# Reading a nanobody interface through its mutations

The target is Peptidase M15A C-terminal domain-containing protein.

Target sequence: MTIKSYYLLTDSRKQLSKNFIVNEFACHDGTLTVKIDSDLVTYLQKIRDYFGKPIIITSAYRTVVYNRKINGATYSKHTTGQAADFYIKGVNLLLVAQYAEKLGILGIGYYPTDKFVHIDTRKYKSYWKHLNRKNNEVYSFND

Starting nanobody, numbered sequentially rather than by an antibody scheme: QVQLQESGGGLVQPGGSLRLSCAASGTIFSINIVGWYRQAPGKERELVASIFGGDGTRYAESVEGRFTISRDNVKNTLYLQMNSLKPEDTAMYYCRDRDTESWGQGTQVTVSS

Predicted complex (target, then binder):
């Protein structure tokens, strides 16, 4: 785990891996600093390679202030730059969660209502399916 | 407190057009992930279109090319322009702020000959 800070005025198009640049991880509140865990990018690139289709990140880094404004969790992995919410056009989201589990990703959320998958680089297993504002614990997406 | 108010629904013939509006207070549509969802009788609520990351847009396959999502950041209002409407577009349409997990009360769209 290596969390690095980037500055959008100089780093916006900086390539983090074959298919990911810094700007894709920027907080939506207009802040120019972006925190990104290199392990998160490695996982995203592996998922991208496996499905062969572009990953569309809808939310990644969040400042603490922004996260609080949207009633995000106090210890959200988005605020440390360890998390991404994303989808892959034309790919079943459960298959994405299943493959993320196979990669050994320990933080995985499946969001069928808003149609995205959350991954993060936490060091303890936490899998969930999000319905009706609740995170329902999941033991495995591959059962 | 987040409040989302939809308007612009109604009865329209196949091939017609409607424009839905969602006025918001207590949240900021210019920075949040916001979108339109619909629910037909006996079916689950489904994502129709959303805006994220400033100007990123996403459309359900069934509406791509026919519907256009947009927002007015000054008015804090989300729009859905629906063209070439089909009977299968008949549903209750809901505005949602994904970041606050807020729903509007819905506006009915009925496409019938």
């Amino acid at each position: 785990m290596t969390i690095k800070s980037y500055y959008l005025l100089t780093d916006s198009r900086k390539q983090l891996s074959k298919n990911f640049i810094v700007n894709e991880f920027a907080c939506h509140d207009g802040t120019l600093t972006v925190k990104i865990d290199s392990d998160l990018v490695t996982y995203l690139q592996k998922i991208r390679d496996y499905f062969g289709k572009p990953i569309i990140i809808t939310s990644a880094y969040r400042t603490v202030v922004y996260n609080r404004k949207i009633n995000g969790a106090t210890y959200s992995k988005h605020t440390t730059g360890q998390a991404a919410d994303f989808y892959i056009k034309g790919v079943n989201l459960l298959l994405v969660a299943q493959y993320a589990e196979k990669l050994g990703i320990l933080g995985i959320g499946y969001y069928p209502t808003d149609k995205f998958v959350h991954i993060d680089t936490r060091k303890y297993k936490s899998y969930w399916k999000h319905l009706n504002r609740k995170n329902n614990e999941v033991y495995s997406f591959n059962d | 407190q987040v409040q989302l108010q939809e308007s612009g629904g109604g009865l329209v013939q196949p091939g017609g057009s409607l424009r839905l509006s969602c006025a918001a207070s207590g949240t900021i549509f210019s920075i949040n992930i916001v979108g339109w969802y619909r629910q037909a009788p006996g079916k689950e609520r489904e994502l129709v279109a959303s805006i994220f990351g400033g100007d990123g847009t996403r459309y359900a396959e069934s509406v791509e090319g026919r519907f256009t999502i947009s927002r007015d950041n000054v008015k804090n209002t989300l729009y859905l322009q629906m063209n070439s409407l089909k009977p299968e577009d008949t549903a209750m349409y809901y505005c949602r702020d994904r970041d606050t997990e807020s729903w509007g009360q819905g506006t009915q769209v009925t496409v019938s000959s």

All structures and binding effects here are computed rather than measured, and only experiments could confirm them.

## I31L

The binder's Ile31, in CDR1, rests against target His28, Asp29 and Tyr66, and its backbone hydrogen-bonds to Tyr66. Does the I31L mutant hold the target more tightly?

Seemingly not; its predicted grip loosens. Leu31 keeps the backbone bond but gives up the packing, and binder Asp99 loses its hydrogen bond to target Tyr66. Leucine is the same size as isoleucine but branches farther out, so shape probably matters here. The starting design remains our template, the best design so far, on which each mutant is built.

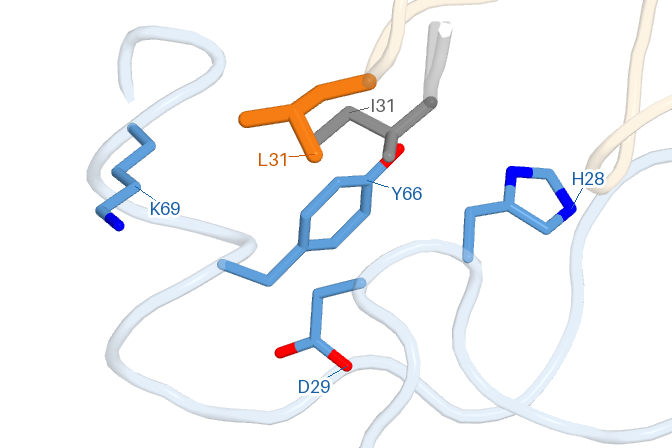
I31L with the old side chain in gray, the new one in orange, and target His28, Asp29, Tyr66 and Lys69 in blue. Throughout, dashed lines are the polar contacts of just the one model drawn; the description keeps to bonds found in a majority of the models.

## I28L

Binder Ile28, also in CDR1, only grazes target Lys69. Is I28L likely to reinforce the interaction?

No, the prediction leaves it about as it is. Leu28 has no lasting contact with the target, which suggests that this position is too peripheral for branching to matter much. The template keeps isoleucine.

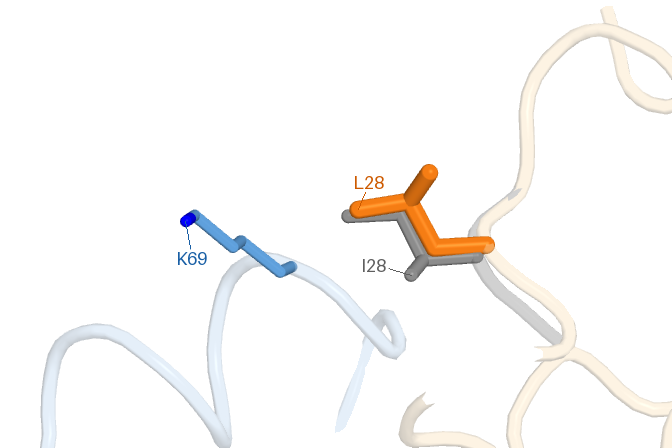
I28L shown with target Lys69.

## I33H

Ile33 in the binder's CDR1 lies against target His28 and Thr58. We want a binder at least as good as the template. Does I33H clear that bar?

No, it is predicted to fall far short. The mutant has no reliable modelled placement, so we cannot read its contacts. A rigid, polar ring may be a poor fit for a spot that accommodates a branched hydrocarbon.

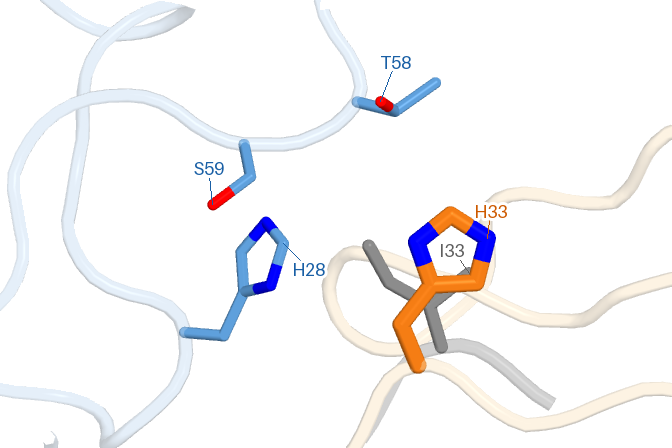
I33H shown with target His28, Thr58 and Ser59.

## I33V

I33V trims one carbon from that same binder isoleucine beside target His28 and Thr58. Would you class this mutant as affinity-enhancing, affinity-reducing or neutral?

Affinity-enhancing, by prediction. Val33 only brushes those two residues, but its binder neighbor Asn32 gains a hydrogen bond to target Tyr66. The smaller side chain may let the loop settle more comfortably while keeping the branched, nonpolar character that histidine lacks. I33V joins the template.

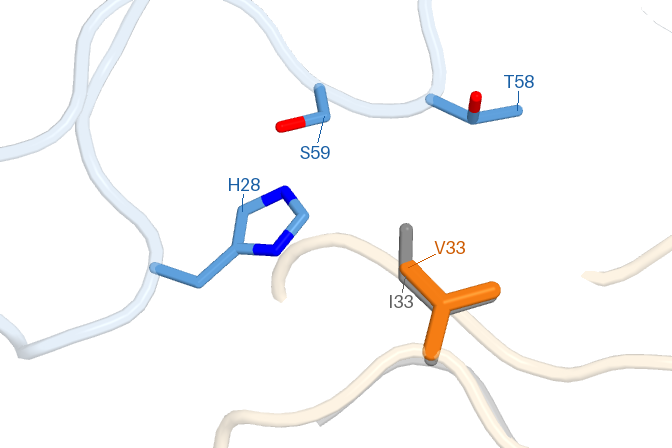
I33V shown with target His28, Thr58 and Ser59.

## R96I

In CDR3, binder Arg96 forms a salt bridge with target Asp114. Does R96I make a better binder or a worse one?

A far worse one, the prediction says, with no dependable bound arrangement. Isoleucine has neither the charge nor the reach to pair with the aspartate, and losing that pairing is the likely cost.

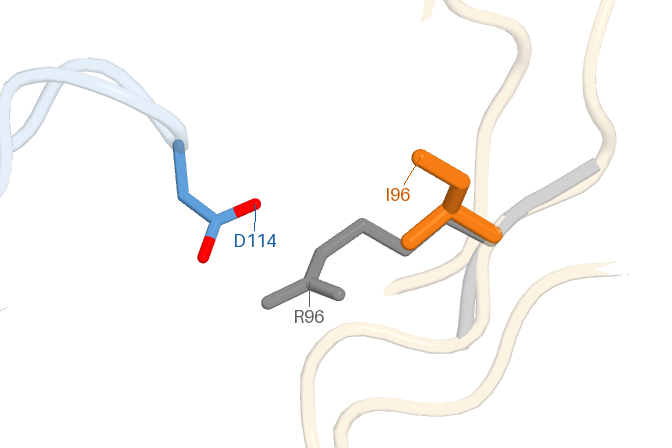
R96I laid onto the template's pose, with target Asp114.

## F52T

In the template, Phe52 of CDR2 presses against target Ile56 and Thr58, both in a strand. Does the F52T mutant hold on more tightly?

Seemingly not; its computed grip loosens sharply, and how it would sit on the target is uncertain. Threonine is probably too small and polar to cover the surface that lies under the aromatic ring.

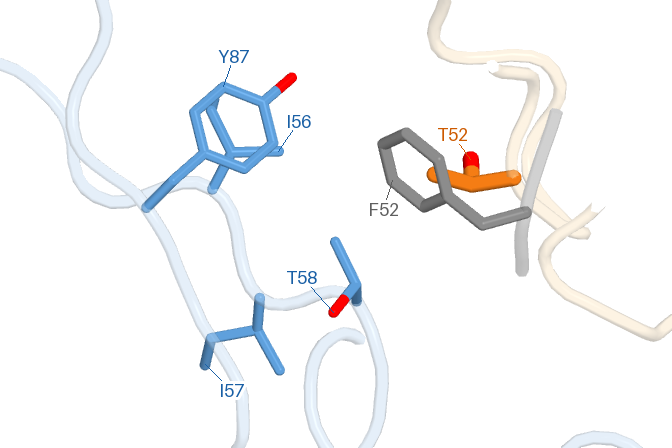
F52T shown with target Ile56, Ile57, Thr58 and Tyr87.

## N32Y

Asn32, in the binder's CDR1, hydrogen-bonds to Tyr66 on a target helix. Is N32Y likely to strengthen the interaction?

No, it is expected to undermine it severely. Tyr32 reaches target Ile70, but the bond to Tyr66 goes. Binder Ile31 also comes away from target His28 and Asp29, and binder Asp99 loses its own bond to Tyr66. The bulky ring seems to make its contact at the expense of the surrounding fit.

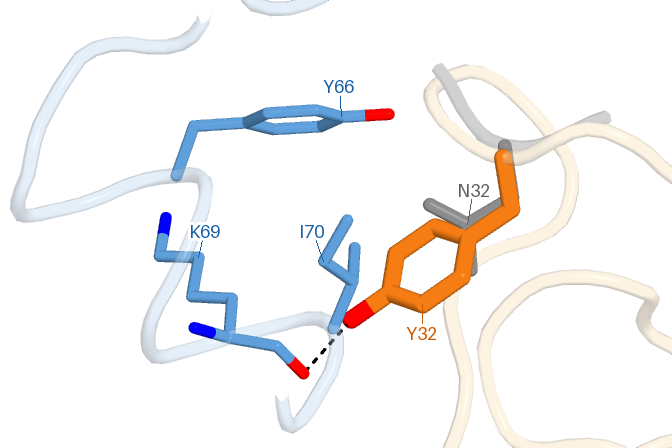
N32Y shown with target Tyr66, Lys69 and Ile70.

## R58K

Binder Arg58, in CDR2, lies along target Tyr87 and Lys115 and hydrogen-bonds to the Lys115 backbone. Does R58K at least match the template?

No, its predicted binding falls far below it, and no trustworthy complex emerges. Lysine keeps the positive charge, so the position probably depends on something else: the flat guanidinium group of arginine, which can both lie against a ring and donate hydrogen bonds.

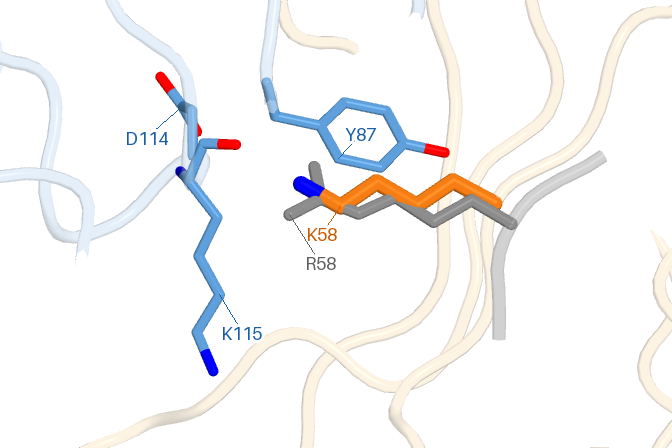
R58K shown with target Tyr87, Asp114 and Lys115.

## F52W

Binder Phe52 covers target Ile56 and Thr58, and F52W gives it a larger ring system. Is this mutation affinity-enhancing, affinity-reducing or neutral?

It is computed to enhance affinity. Trp52 keeps both contacts and extends to target His28 and Tyr87, the latter a contact that phenylalanine also makes in the starting design. Taken with the threonine result, this suggests that the patch rewards a broad aromatic face. The template now carries I33V+F52W.

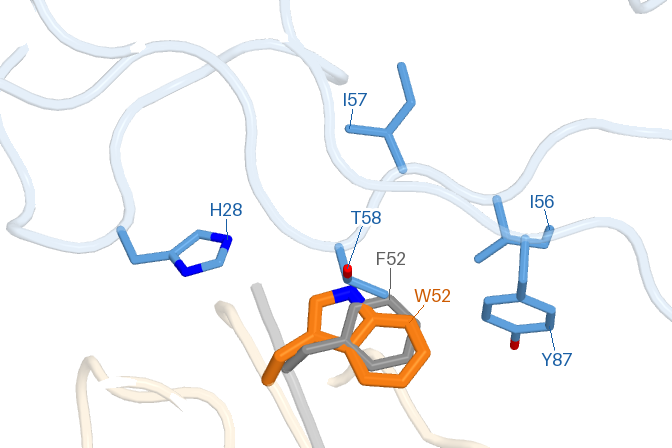
F52W shown with target His28, Ile56, Ile57, Thr58 and Tyr87.

## R58Q

R58Q puts a neutral amide where binder Arg58 meets target Tyr87 and Lys115. Would you judge the mutant a better or a worse binder?

Worse, as modelled. Gln58 still touches Tyr87 but loses both the packing and the backbone hydrogen bond at Lys115. Glutamine is probably too short to span the two residues, and like lysine it lacks the guanidinium group.

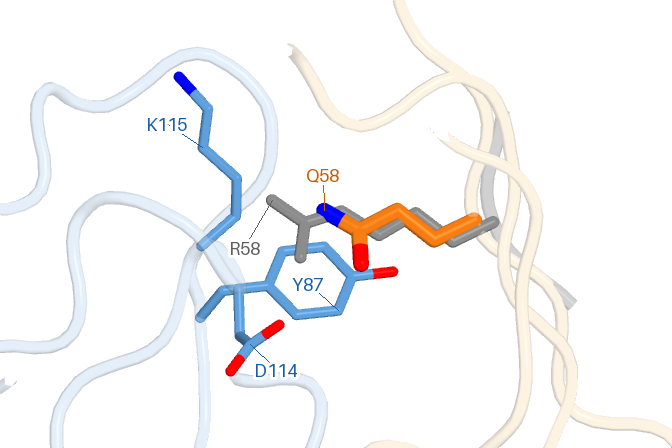
R58Q shown with target Tyr87, Asp114 and Lys115.

## R98K

Binder Arg98, in CDR3, forms a salt bridge with target Asp85, hydrogen-bonds to Thr58 and leans against Asp114 and Phe116. Does the R98K mutant grip more tightly?

Apparently not; its predicted hold is much weaker, and it finds no convincing position on the target. Charge alone seems insufficient, perhaps because lysine's single amine cannot serve Asp85 and Thr58 together as the wider tip of arginine does.

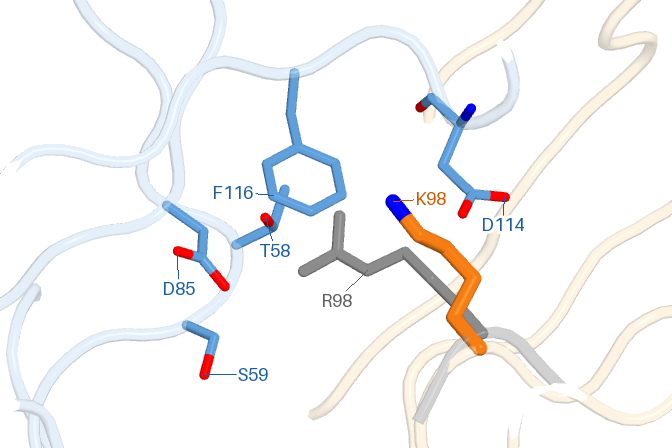
R98K laid onto the template's pose, with target Thr58, Ser59, Asp85, Asp114 and Phe116.

## R98S

R98S replaces the same binder arginine, which engages target Thr58, Asp85, Asp114 and Phe116, with a small hydroxyl side chain. Is the interaction likely to be reinforced?

No, it is predicted to be badly undermined. Ser98 touches and hydrogen-bonds to Asp114 but leaves the other partners behind. Binder Tyr37 switches its hydrogen bond from target Asp114 to the Thr113 backbone, and binder Asn32 loses its bond to target Tyr66. A bond to the nearby aspartate apparently cannot replace the long reach to Asp85.

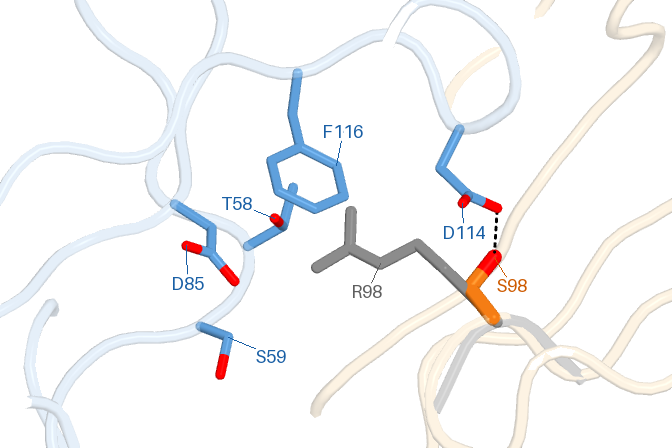
R98S shown with target Thr58, Ser59, Asp85, Asp114 and Phe116.

## G53L

Gly53, in the binder's CDR2, makes only glancing contact with target His28. If we need to equal or beat the template, will G53L do?

No, in the prediction it misses by a wide margin. Leu53 does settle against His28, but binder Trp52 loses its contact with that residue. The leucine may crowd the tryptophan, or the loop may need the backbone freedom of glycine.

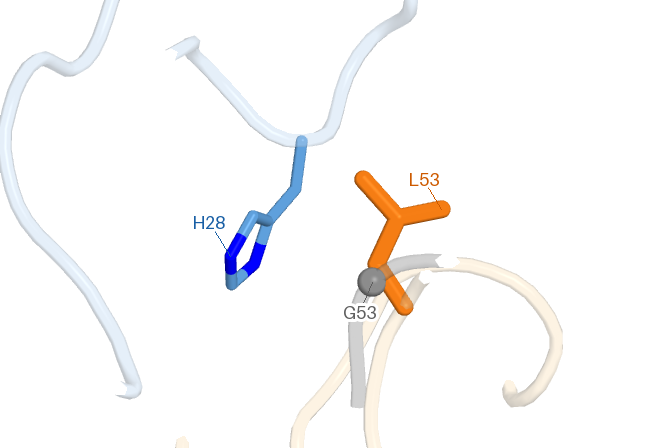
G53L shown with target His28.

## N32A

N32A removes the amide through which binder Asn32 hydrogen-bonds to target Tyr66. Where does it belong: affinity-enhancing, affinity-reducing or neutral?

Neutral, as computed. Ala32 scarcely reaches Tyr66, so the hydrogen bond seems dispensable. That points to bulk as the trouble with tyrosine here, and it cautions against crediting this bond for the gain from I33V. The template keeps Asn32.

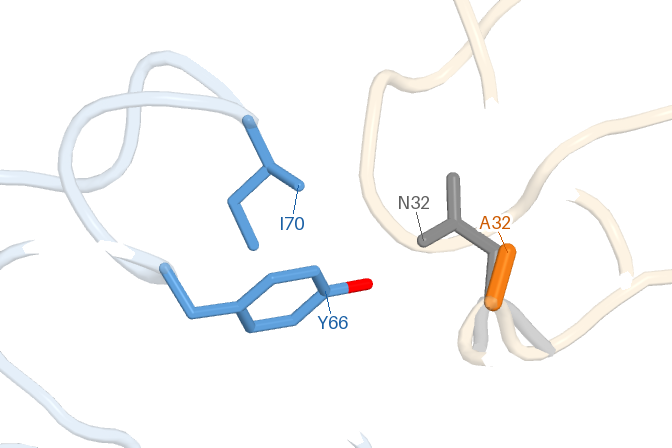
N32A shown with target Tyr66 and Ile70.

## R98T

R98T places a short, branched alcohol where binder Arg98 meets target Thr58, Asp85, Asp114 and Phe116. Is the result a better or a worse binder?

A much worse one is predicted. Like serine, Thr98 contacts and hydrogen-bonds to Asp114 alone. Its extra methyl group supplies neither length nor charge, which likely explains why the other partners go unserved.

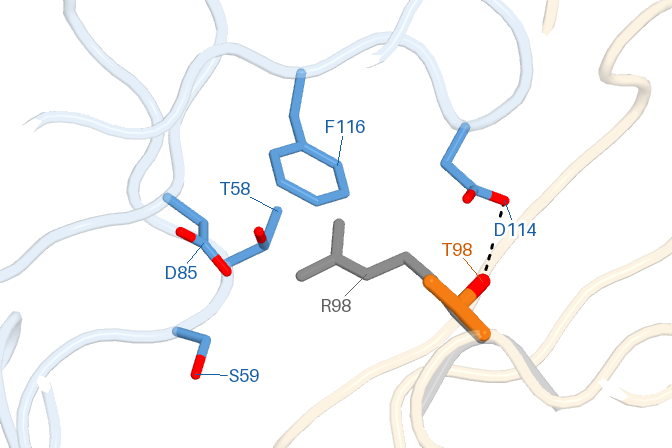
R98T shown with target Thr58, Ser59, Asp85, Asp114 and Phe116.

## R98Y

Binder Arg98 lies against target Phe116 while bonding to Thr58 and Asp85, and R98Y substitutes a ring tipped with a hydroxyl. Does this mutant cling more tightly?

Seemingly not; its modelled grip is far looser, with no clear binding geometry. Tyrosine has size, but it is rigid and uncharged, so it cannot form the salt bridge and probably fits the site poorly.

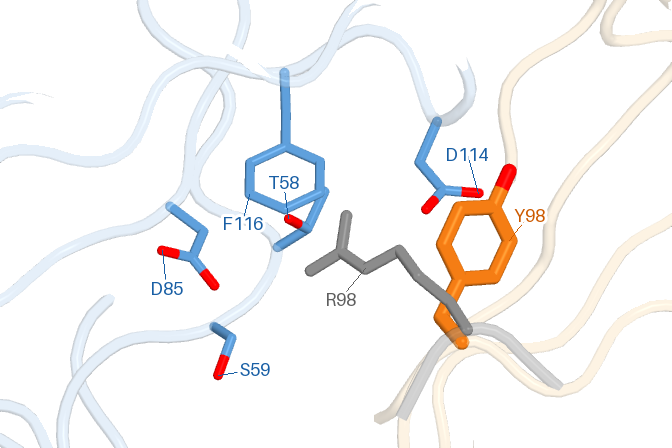
R98Y laid onto the template's pose, with target Thr58, Ser59, Asp85, Asp114 and Phe116.

## R96M

Binder Arg96 pairs with target Asp114, and R96M offers a long, flexible, neutral side chain instead. Should we expect a stronger interaction?

No, the computed interaction is greatly weakened. Met96 hardly meets Asp114. Binder Trp103 gains contact with target Arg133, but binder Ile31 loses its backbone bond to target Tyr66, while binder Trp52 and Arg98 stop packing against target His28 and Asp114, respectively. Since isoleucine also fares badly, the salt bridge probably helps hold the wider interface in register.

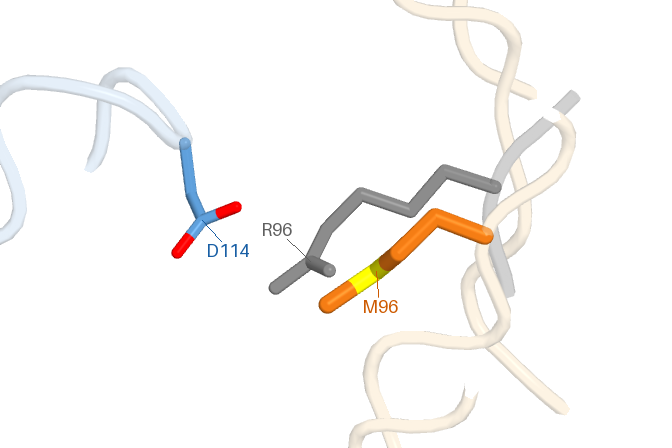
R96M shown with target Asp114.

## I33V+F52W

The best design overall carries I33V+F52W. It is predicted to bind better than the starting nanobody, and its interface is modelled with confidence.

Final sequence: QVQLQESGGGLVQPGGSLRLSCAASGTIFSINVVGWYRQAPGKERELVASIWGGDGTRYAESVEGRFTISRDNVKNTLYLQMNSLKPEDTAMYYCRDRDTESWGQGTQVTVSS

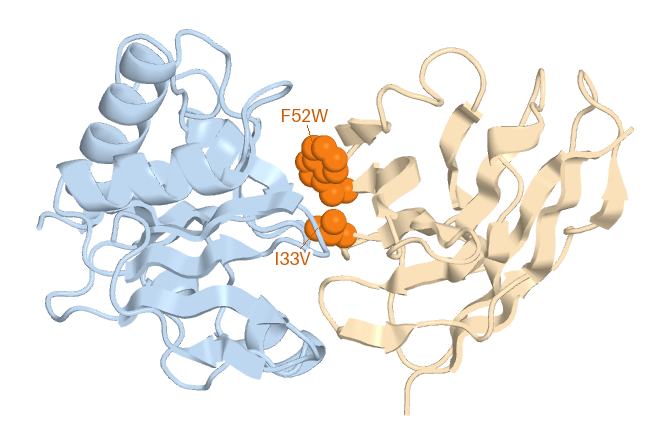
The whole complex, with the target in pale blue, the binder in pale orange, and the I33V+F52W side chains as orange spheres.

So what does this target want from a binder? The predictions favor arginine at three binder positions: Arg98 for target Asp85, Thr58 and Phe116, Arg96 for target Asp114, and Arg58 for target Tyr87 and Lys115. Every replacement tried lowers predicted binding, including lysine at 58 and 98.

They also favor a broad aromatic at binder position 52, with tryptophan spanning target His28, Ile56, Thr58 and Tyr87, and glycine beside it at 53. In CDR1 they prefer isoleucine at 31, a small residue such as asparagine or alanine at 32, and compact valine at 33, while position 28 accepts isoleucine or leucine. Binder Tyr37, Leu47, Glu64, Asp99 and Glu101 also contact the target, but no mutant tests their importance.

The predictions argue against shortening or neutralizing those arginines, removing the ring at 52, putting histidine at 33, or adding bulk at 32 or 53, where a new contact comes at the cost of existing ones.